# Recognition of a nucleotidyl transferase domain by a nanobody

A surface that mixes carboxylates with exposed hydrophobic side chains poses a double problem: a partner must cover the nonpolar groups while leaving the charges hydrated or paired. Such a site was presented to a 124-residue nanobody by a polymerase nucleotidyl transferase domain-containing protein from Bacillales.

Target sequence, possibly one domain of that protein: MEPEHIDFFIFGSYLYSVNPNDVDLIVIYDSHIYNGTNIFYECFKLINLIEETLGLPVDVTYLSIDEEIETQFVKIVEAKSINDIFNIGINHCK

Starting nanobody: QVQLVESGGGLVQAGGSLRLSCAASGFTFSNYTSAWFRRAPGKEREFVAAIIRYRGYTYYTDSVKGRFTISRDHAKNTVSLQMNSLRPEDTAVYYCARFGGYYGGGGAGAYIYWGQGTRVTVSA

Here is the predicted structure of the unmutated complex.
Amino acid sequence: MEPEHIDFFIFGSYLYSVNPNDVDLIVIYDSHIYNGTNIFYECFKLINLIEETLGLPVDVTYLSIDEEIETQFVKIVEAKSINDIFNIGINHCK
Amino acid sequence: QVQLVESGGGLVQAGGSLRLSCAASGFTFSNYTSAWFRRAPGKEREFVAAIIRYRGYTYYTDSVKGRFTISRDHAKNTVSLQMNSLRPEDTAVYYCARFGGYYGGGGAGAYIYWGQGTRVTVSA
């Protein structure tokens, strides 16, 4: 199952540390489809699955596509797409 | 309701220092990633510094590394930007921002909220 119009990125110590304490996750969503409240409900199950799979708490930052374009946060924190990190991707989990 | 109010801007001579502060109402900064952006006249808003929600990891644009320090104070519920060795190129309106990330913390939890900005002018 893959959420439509939502992209996931990871940054921070999970990518670079031997003993990370958490997963820093970025959720980028299409604001024409989701708003600043319902995006939480859309991502709840997937975020819980990521926490269960990695065994670490997930710290989430949300950005609409327009907010990401304006801020370039993914570039600033050198985040990597979840699909690139896991090959199979958590997005294909049931 | 969520509000961010920047203060501490002003006129300063090149090589000088200035400390900006951002006060929050309606939410707690330690629950959110926060950042400073700036806009020079005629330019788009650009990233300056960020501090990440839990661990407080910091990120800086290359041109301010080693000169600027972002920090937060939980007791005062503020985020600050200490700016040292200021240059004329640092002249801009500085904005603080709260990134989205915490559902129950006030306002629409996934939206970015911006302050009104504080002006910094660095004279040669």

Nothing was assayed; all structures and effects on binding were computed. Numbering runs sequentially along each chain and follows no antibody convention, and residues belong to the binder unless assigned to the target. Each variant was made from the best design up to that point, called the template.

In the starting model, CDR3 lay against the target strand bearing Y62 and reached target G36 and F40. CDR2 met target F11 and D59, CDR1 touched target F73, and the framework covered target E70, T71 and I76.

## The three loops and the aromatic surface

The binder was first modified through A110P, and its predicted affinity fell. In CDR3, A110 had made a main-chain hydrogen bond with target G36 and rested against target G36, F40 and Y62. Proline kept only the packing with target G36. It has no amide hydrogen and restricts the backbone, either of which may explain the lost bond in this loop setting. The starting design remained the template.

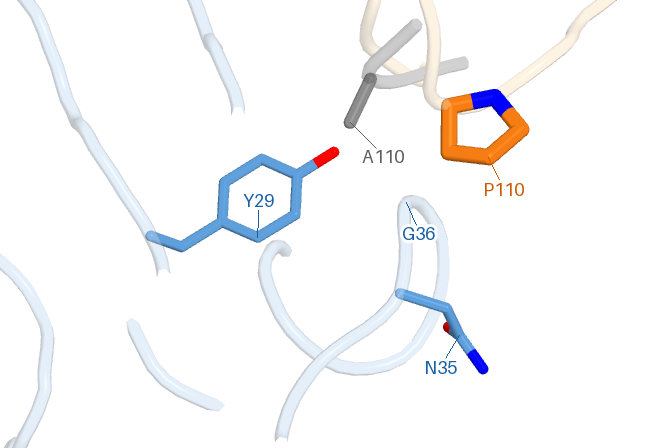
A110P near target Y29, N35 and G36, with the old binder laid onto the new pose, the old side chain gray, the new one orange and target residues blue. Only one of the repeated predictions is pictured each time, with dashes for its possible hydrogen bonds; the text goes by what most predictions agree on, which may be fewer bonds.

The binder bearing I52F/Y54K/F99S/A108Y was predicted to hold the target far less well than the template, and could not be placed on it reliably. In CDR2, I52 had touched target F11 while Y54 grazed target D59. In CDR3, A108 had met target G36, and F99 had covered target T61, L63, T71 and F73. Serine could hardly replace that ring, but the four substitutions could not be judged separately.

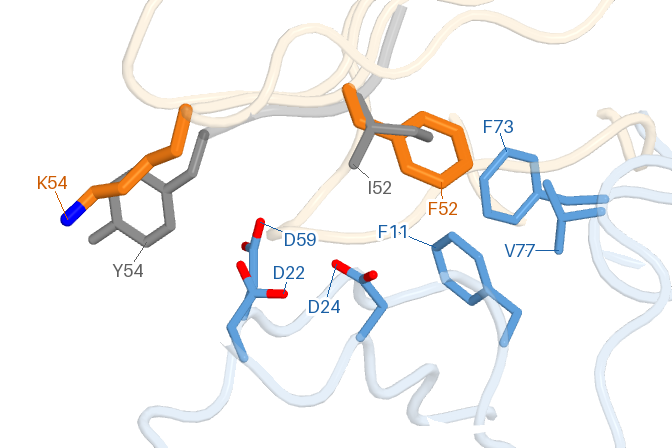
I52F and Y54K, laid onto the earlier design's pose, with target F11, D22, D24, D59, F73 and V77.

For the T33L variant, computed binding improved. This CDR1 position lay against target F73 both before and after the change. Leucine is larger than threonine and lacks its hydroxyl, so it plausibly offered the same aromatic ring a better nonpolar partner. The variant became the template.

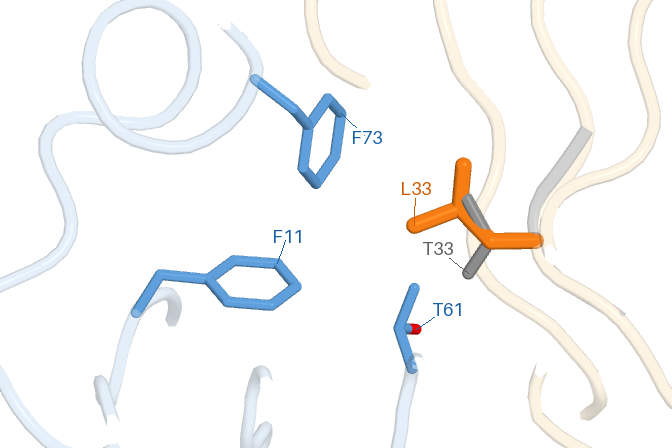
T33L beside target F11, T61 and F73.

## The acidic residues and the strand edge

R55G/G100P/G105Y/Y111E seemed to hurt predicted binding severely, leaving no dependable model of the complex. In the template, R55 of CDR2 had formed a salt bridge with target D22. In CDR3, G100 had shared a backbone hydrogen bond with target Y62, Y111 had bonded to the backbone of target G36, and G105 had no stable partner. Replacing two glycines may have restricted the loop, although no single cause was isolated.

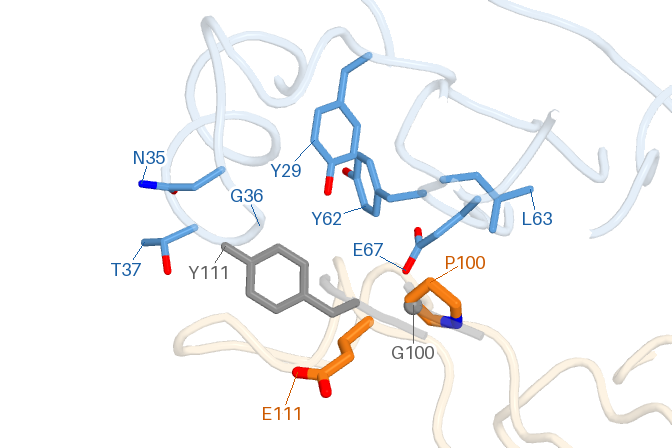
G100P and Y111E among target Y29, N35, G36, T37, Y62, L63 and E67.

R53E amounted to a large predicted setback. R53, in CDR2, had lain against target D59, and the variant had no trustworthy bound arrangement. Repulsion was the likely reason, since the substitution would bring one carboxylate up to another. Arginine was kept.

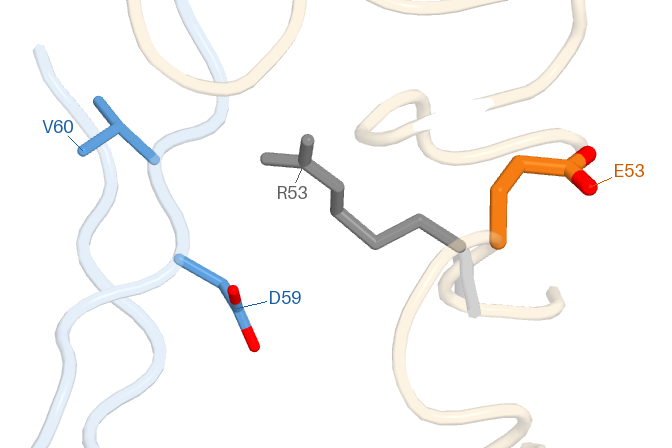
R53E with target D59 and V60.

The Y111E variant's modelled grip was about as tight as before. Tyrosine's packing and hydrogen bond at target G36 gave way to a glancing contact with target E67, and the binder shifted. Its losses included the bond between G100 and target Y62, while L33, I52 and Y59 gained contacts with target T61, F73 and I76, respectively. These changes may have offset one another, and the template was retained.

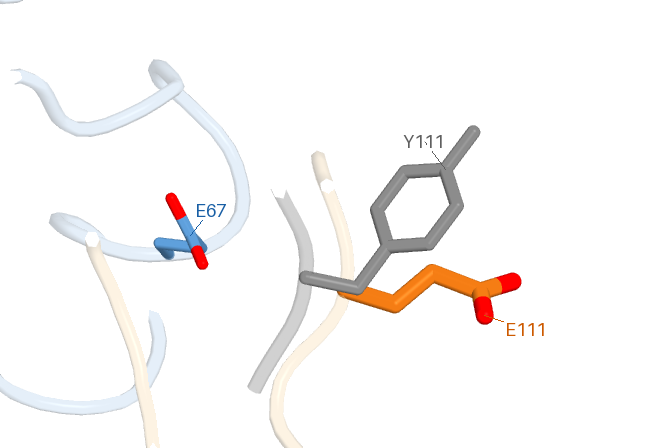
Y111E near target E67, with the old binder laid onto the new pose.

When the binder was modified through R53L/F99M/G100A/Y111F, its expected affinity fell sharply. The substitutions removed the positive charge beside target D59, the ring over target L63 and F73, and the hydroxyl near target G36, and added a methyl group where the backbone met target Y62. Any of these could have mattered, and no credible complex emerged to distinguish them.

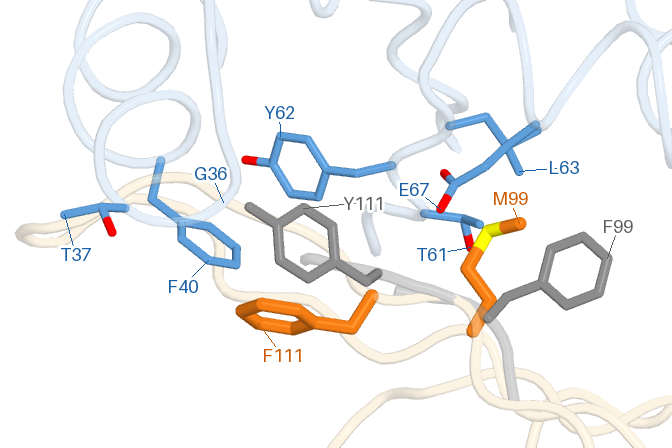
F99M and Y111F, laid onto the earlier design's pose, with target G36, T37, F40, T61, Y62, L63 and E67.

The binder bearing Y54R/R55S/A110P/Y111E was predicted to stick better than the template. Where Y54 had lacked a lasting contact, R54 lay against target D59 and made a backbone hydrogen bond to it. S55 gave up the salt bridge to target D22, and E111 left target G36 to brush target E67. A110 had touched only target G36 and F40, whereas P110 nestled among target Y29, G36, I39, F40 and Y62.

Proline thus sat differently than it had as a lone substitution. In this template A110 already lacked its backbone bond to target G36, so there may have been less to lose, and removing the adjacent tyrosine may have let the loop settle. The gain belonged to the combination, and all four substitutions were carried forward.

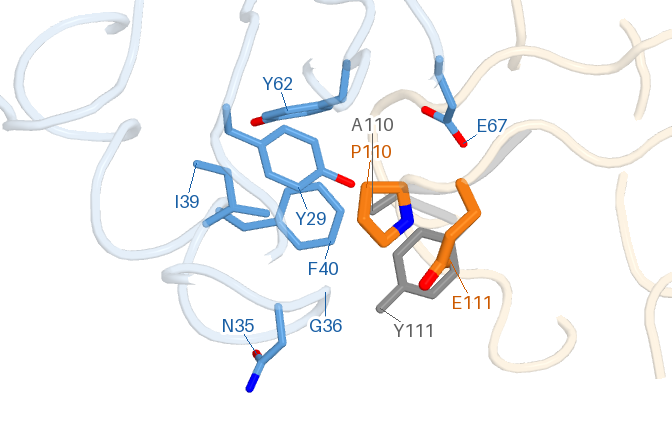
A110P and Y111E among target Y29, N35, G36, I39, F40, Y62 and E67.

## The loop margins and the CDR2 ion pair

For the G107E variant, binding was expected to persist almost unchanged. Neither residue at this CDR3 position engaged the target consistently, so the added charge presumably stayed in water. It was not adopted.

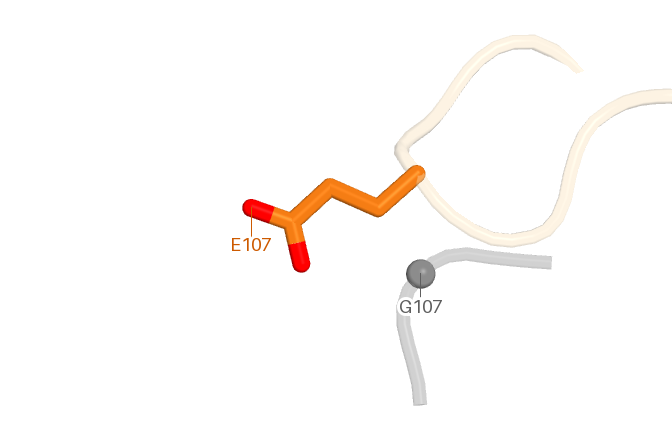
G107E, with no target residue near enough to be drawn.

R53E, made on the newer template, appeared to damage computed binding badly. Here R53 had both packed against target D59 and formed a salt bridge with it, and the glutamate variant could not be positioned with confidence. The neighbouring R54 evidently could not compensate for the reversed charge.

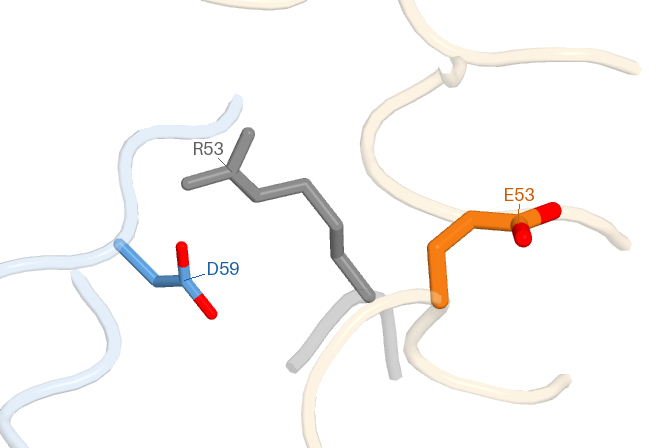
R53E beside target D59, with the variant laid onto the earlier design's pose.

A108G was, by prediction, a neutral change. Although this CDR3 alanine had touched target G36 in the starting design, it had no regular partner in the template, and glycine found none. The methyl group seemed dispensable, but the template stayed as it was.

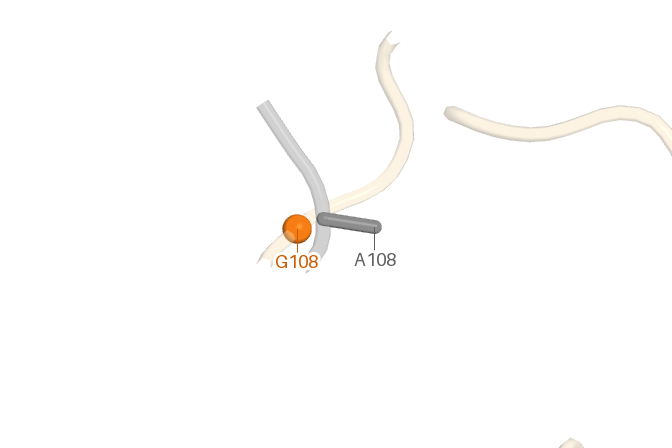
A108G, with no target residue within drawing distance.

The F29V variant's computed grip was neither appreciably tighter nor looser. Neither side chain at this CDR1 position maintained contact with the target, which probably explained why losing the ring mattered so little. F29 was retained.

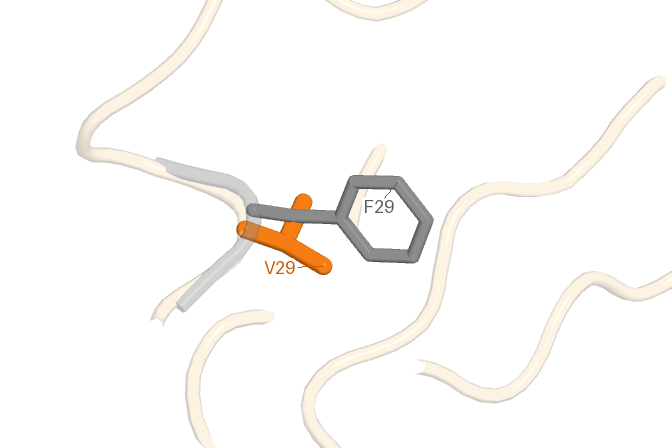
F29V, with no target residue close enough to show.

## CDR3 and its neighbours across the target face

With the binder modified through I52T/G100P/Y103D/P110A, predicted affinity fell. T52 still met target F11 and also reached target D24, while D103 in CDR3 lost tyrosine's contact with target F40. P100 touched target L63 and preserved the backbone bond to target Y62, presumably through its carbonyl oxygen. A110 merely skimmed target Y29, G36 and E67. The loss of proline's broad packing at position 110 was a plausible cost, though it was not isolated.

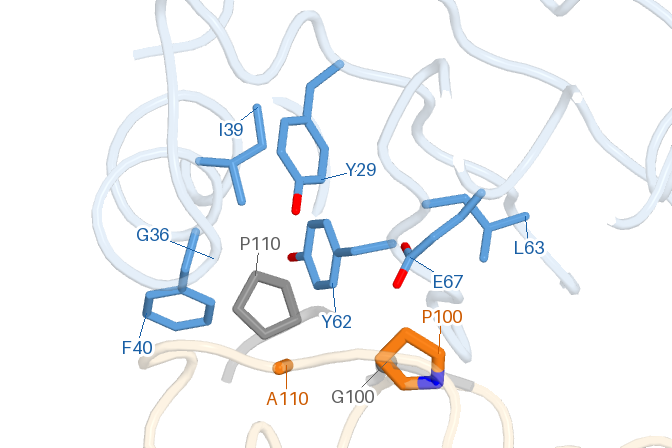
P110A and G100P with target Y29, G36, I39, F40, Y62, L63 and E67.

The binder bearing N31G/L33T/F99L/P110V adhered less well than the template in the model. Position 31 in CDR1 stayed out of steady contact, and T33 still met target F73, although it undid an earlier favourable substitution. L99 kept target T61 and F73 but lost target L63 and T71, and V110 retained only target G36 and Y62. Thinner nonpolar coverage at several places probably contributed, and the variant was set aside.

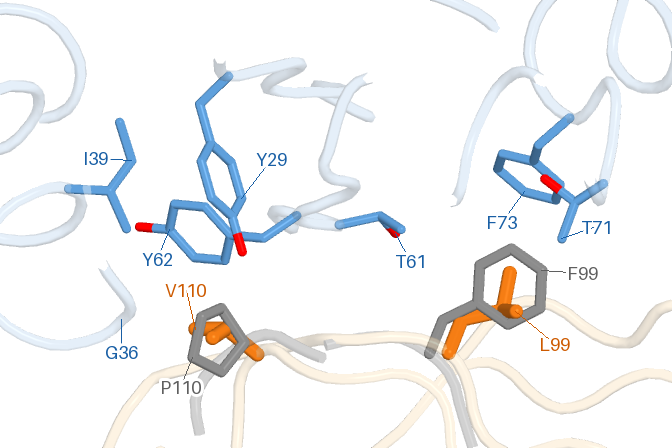
P110V and F99L with target Y29, G36, I39, T61, Y62, T71 and F73.

For the Y103D variant, modelled binding improved. Y103 had leaned on target F40, and although aspartate made no persistent contact, Y102 took over that ring. P110 gained a backbone hydrogen bond to target Y29 and L33 reached target T61, while F99 lost target T71 and P110 lost target Y62. The benefit therefore seemed to come indirectly, from a rearranged loop. Y103D, previously part of an unfavourable combination, entered the template.

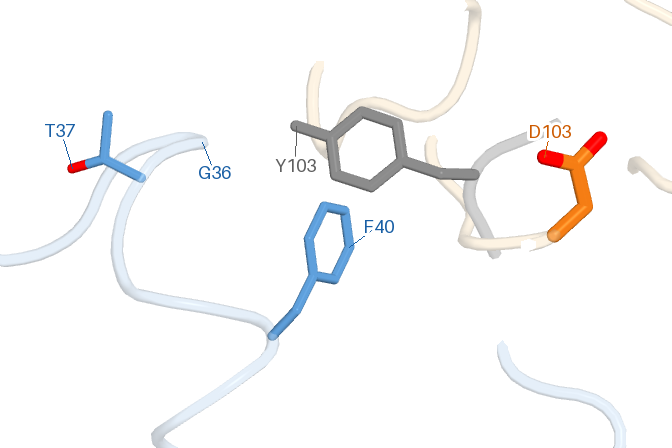
Y103D near target G36, T37 and F40.

R53E, repeated in this background, again seemed very harmful to predicted binding. The template's R53 had been packed and ion-paired against target D59, and no reliable complex was obtained with glutamate. The same result in three templates strengthened the inference that this part of the target disfavoured a negative charge.

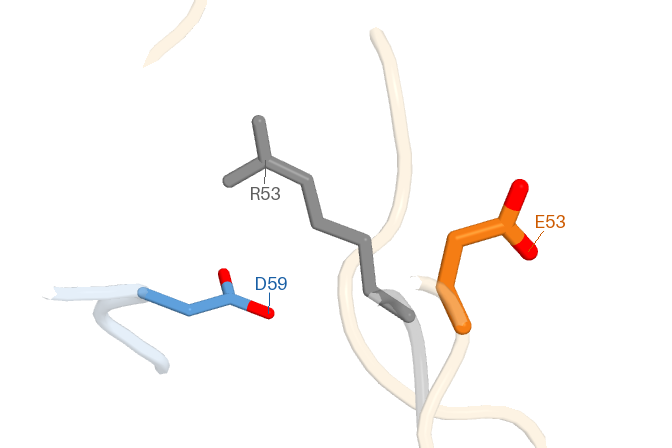
R53E next to target D59.

P110F was a major setback in the calculations. Phenylalanine touched target G36, F40 and Y62, but gave up proline's packing against target Y29 and I39 and the backbone bond to target Y29. Elsewhere, L33 traded target T61 for target F11, and F99 regained target T71. Hydrophobicity alone was apparently insufficient: the bulky ring probably fitted less well, and it could not constrain the backbone as proline did.

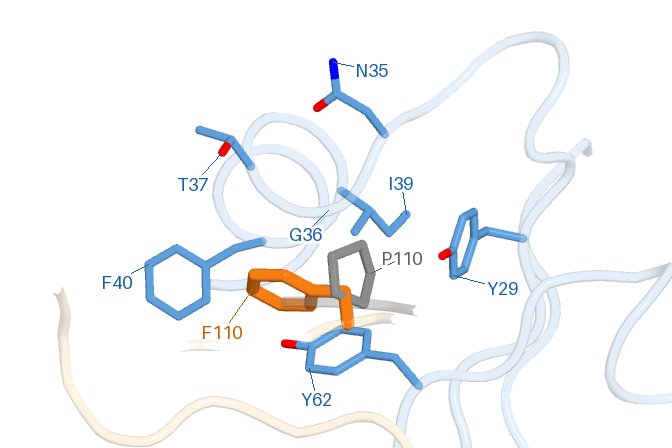
P110F among target Y29, N35, G36, T37, I39, F40 and Y62.

The Y102P variant's predicted grip was far looser than before. Y102 in CDR3 had covered target F40, whereas proline only grazed target V60 and Y62. The bond from P110 to target Y29 disappeared, as did the contact of L33 with target T61. Both the missing aromatic ring and an altered backbone could have contributed, and the template was kept.

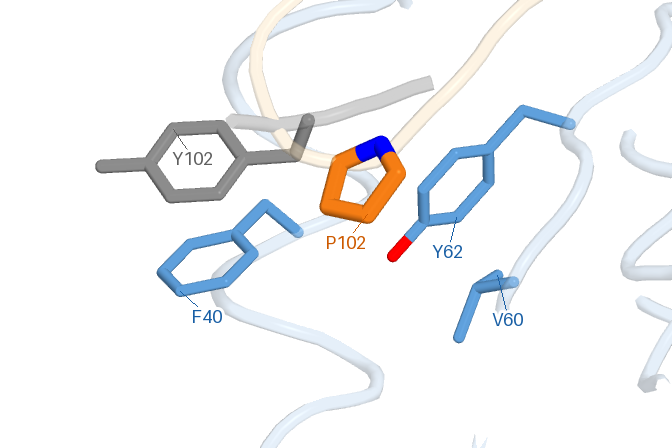
Y102P with target F40, V60 and Y62.

## The interface as a whole

The best design carried T33L/Y54R/R55S/Y103D/A110P/Y111E. It was predicted to bind far better than the starting nanobody, and its interface was modelled with confidence.

Final sequence: QVQLVESGGGLVQAGGSLRLSCAASGFTFSNYLSAWFRRAPGKEREFVAAIIRRSGYTYYTDSVKGRFTISRDHAKNTVSLQMNSLRPEDTAVYYCARFGGYDGGGGAGPEIYWGQGTRVTVSA

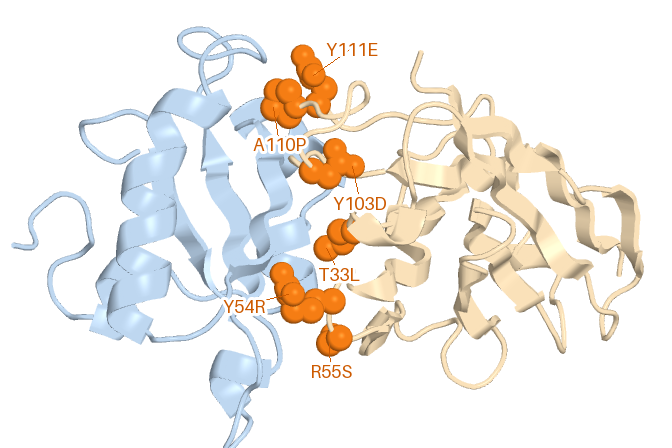
The whole final complex, with the target pale blue, the binder pale orange and side chains that differ from the start as orange spheres.

The predictions favoured a nonpolar centre, with leucine rather than threonine at position 33 against target T61 and F73. F99 lay on the same patch, and I52 and Y59 covered target F11. Every variant that replaced F99 or I52 fared worse, though always with other substitutions present. F37, F47, I112 and W114 supplied further packing, and R45 paired with target E70, but none of these was varied.

At target D59, the models favoured arginine at position 53, accompanied in the best design by R54. In CDR3 they favoured an aromatic Y102 on target F40, aspartate over tyrosine at position 103, and a compact P110 against target Y29, G36, I39 and F40, while G100 bonded to the backbone of target Y62. The preference for proline depended on its setting, since it was unfavourable alone in the starting design. The substitutions tried at positions 29, 107 and 108 made little difference. The changes most clearly to avoid, by prediction, were a negative charge at position 53, a bulky aromatic ring at 110 and proline in place of Y102.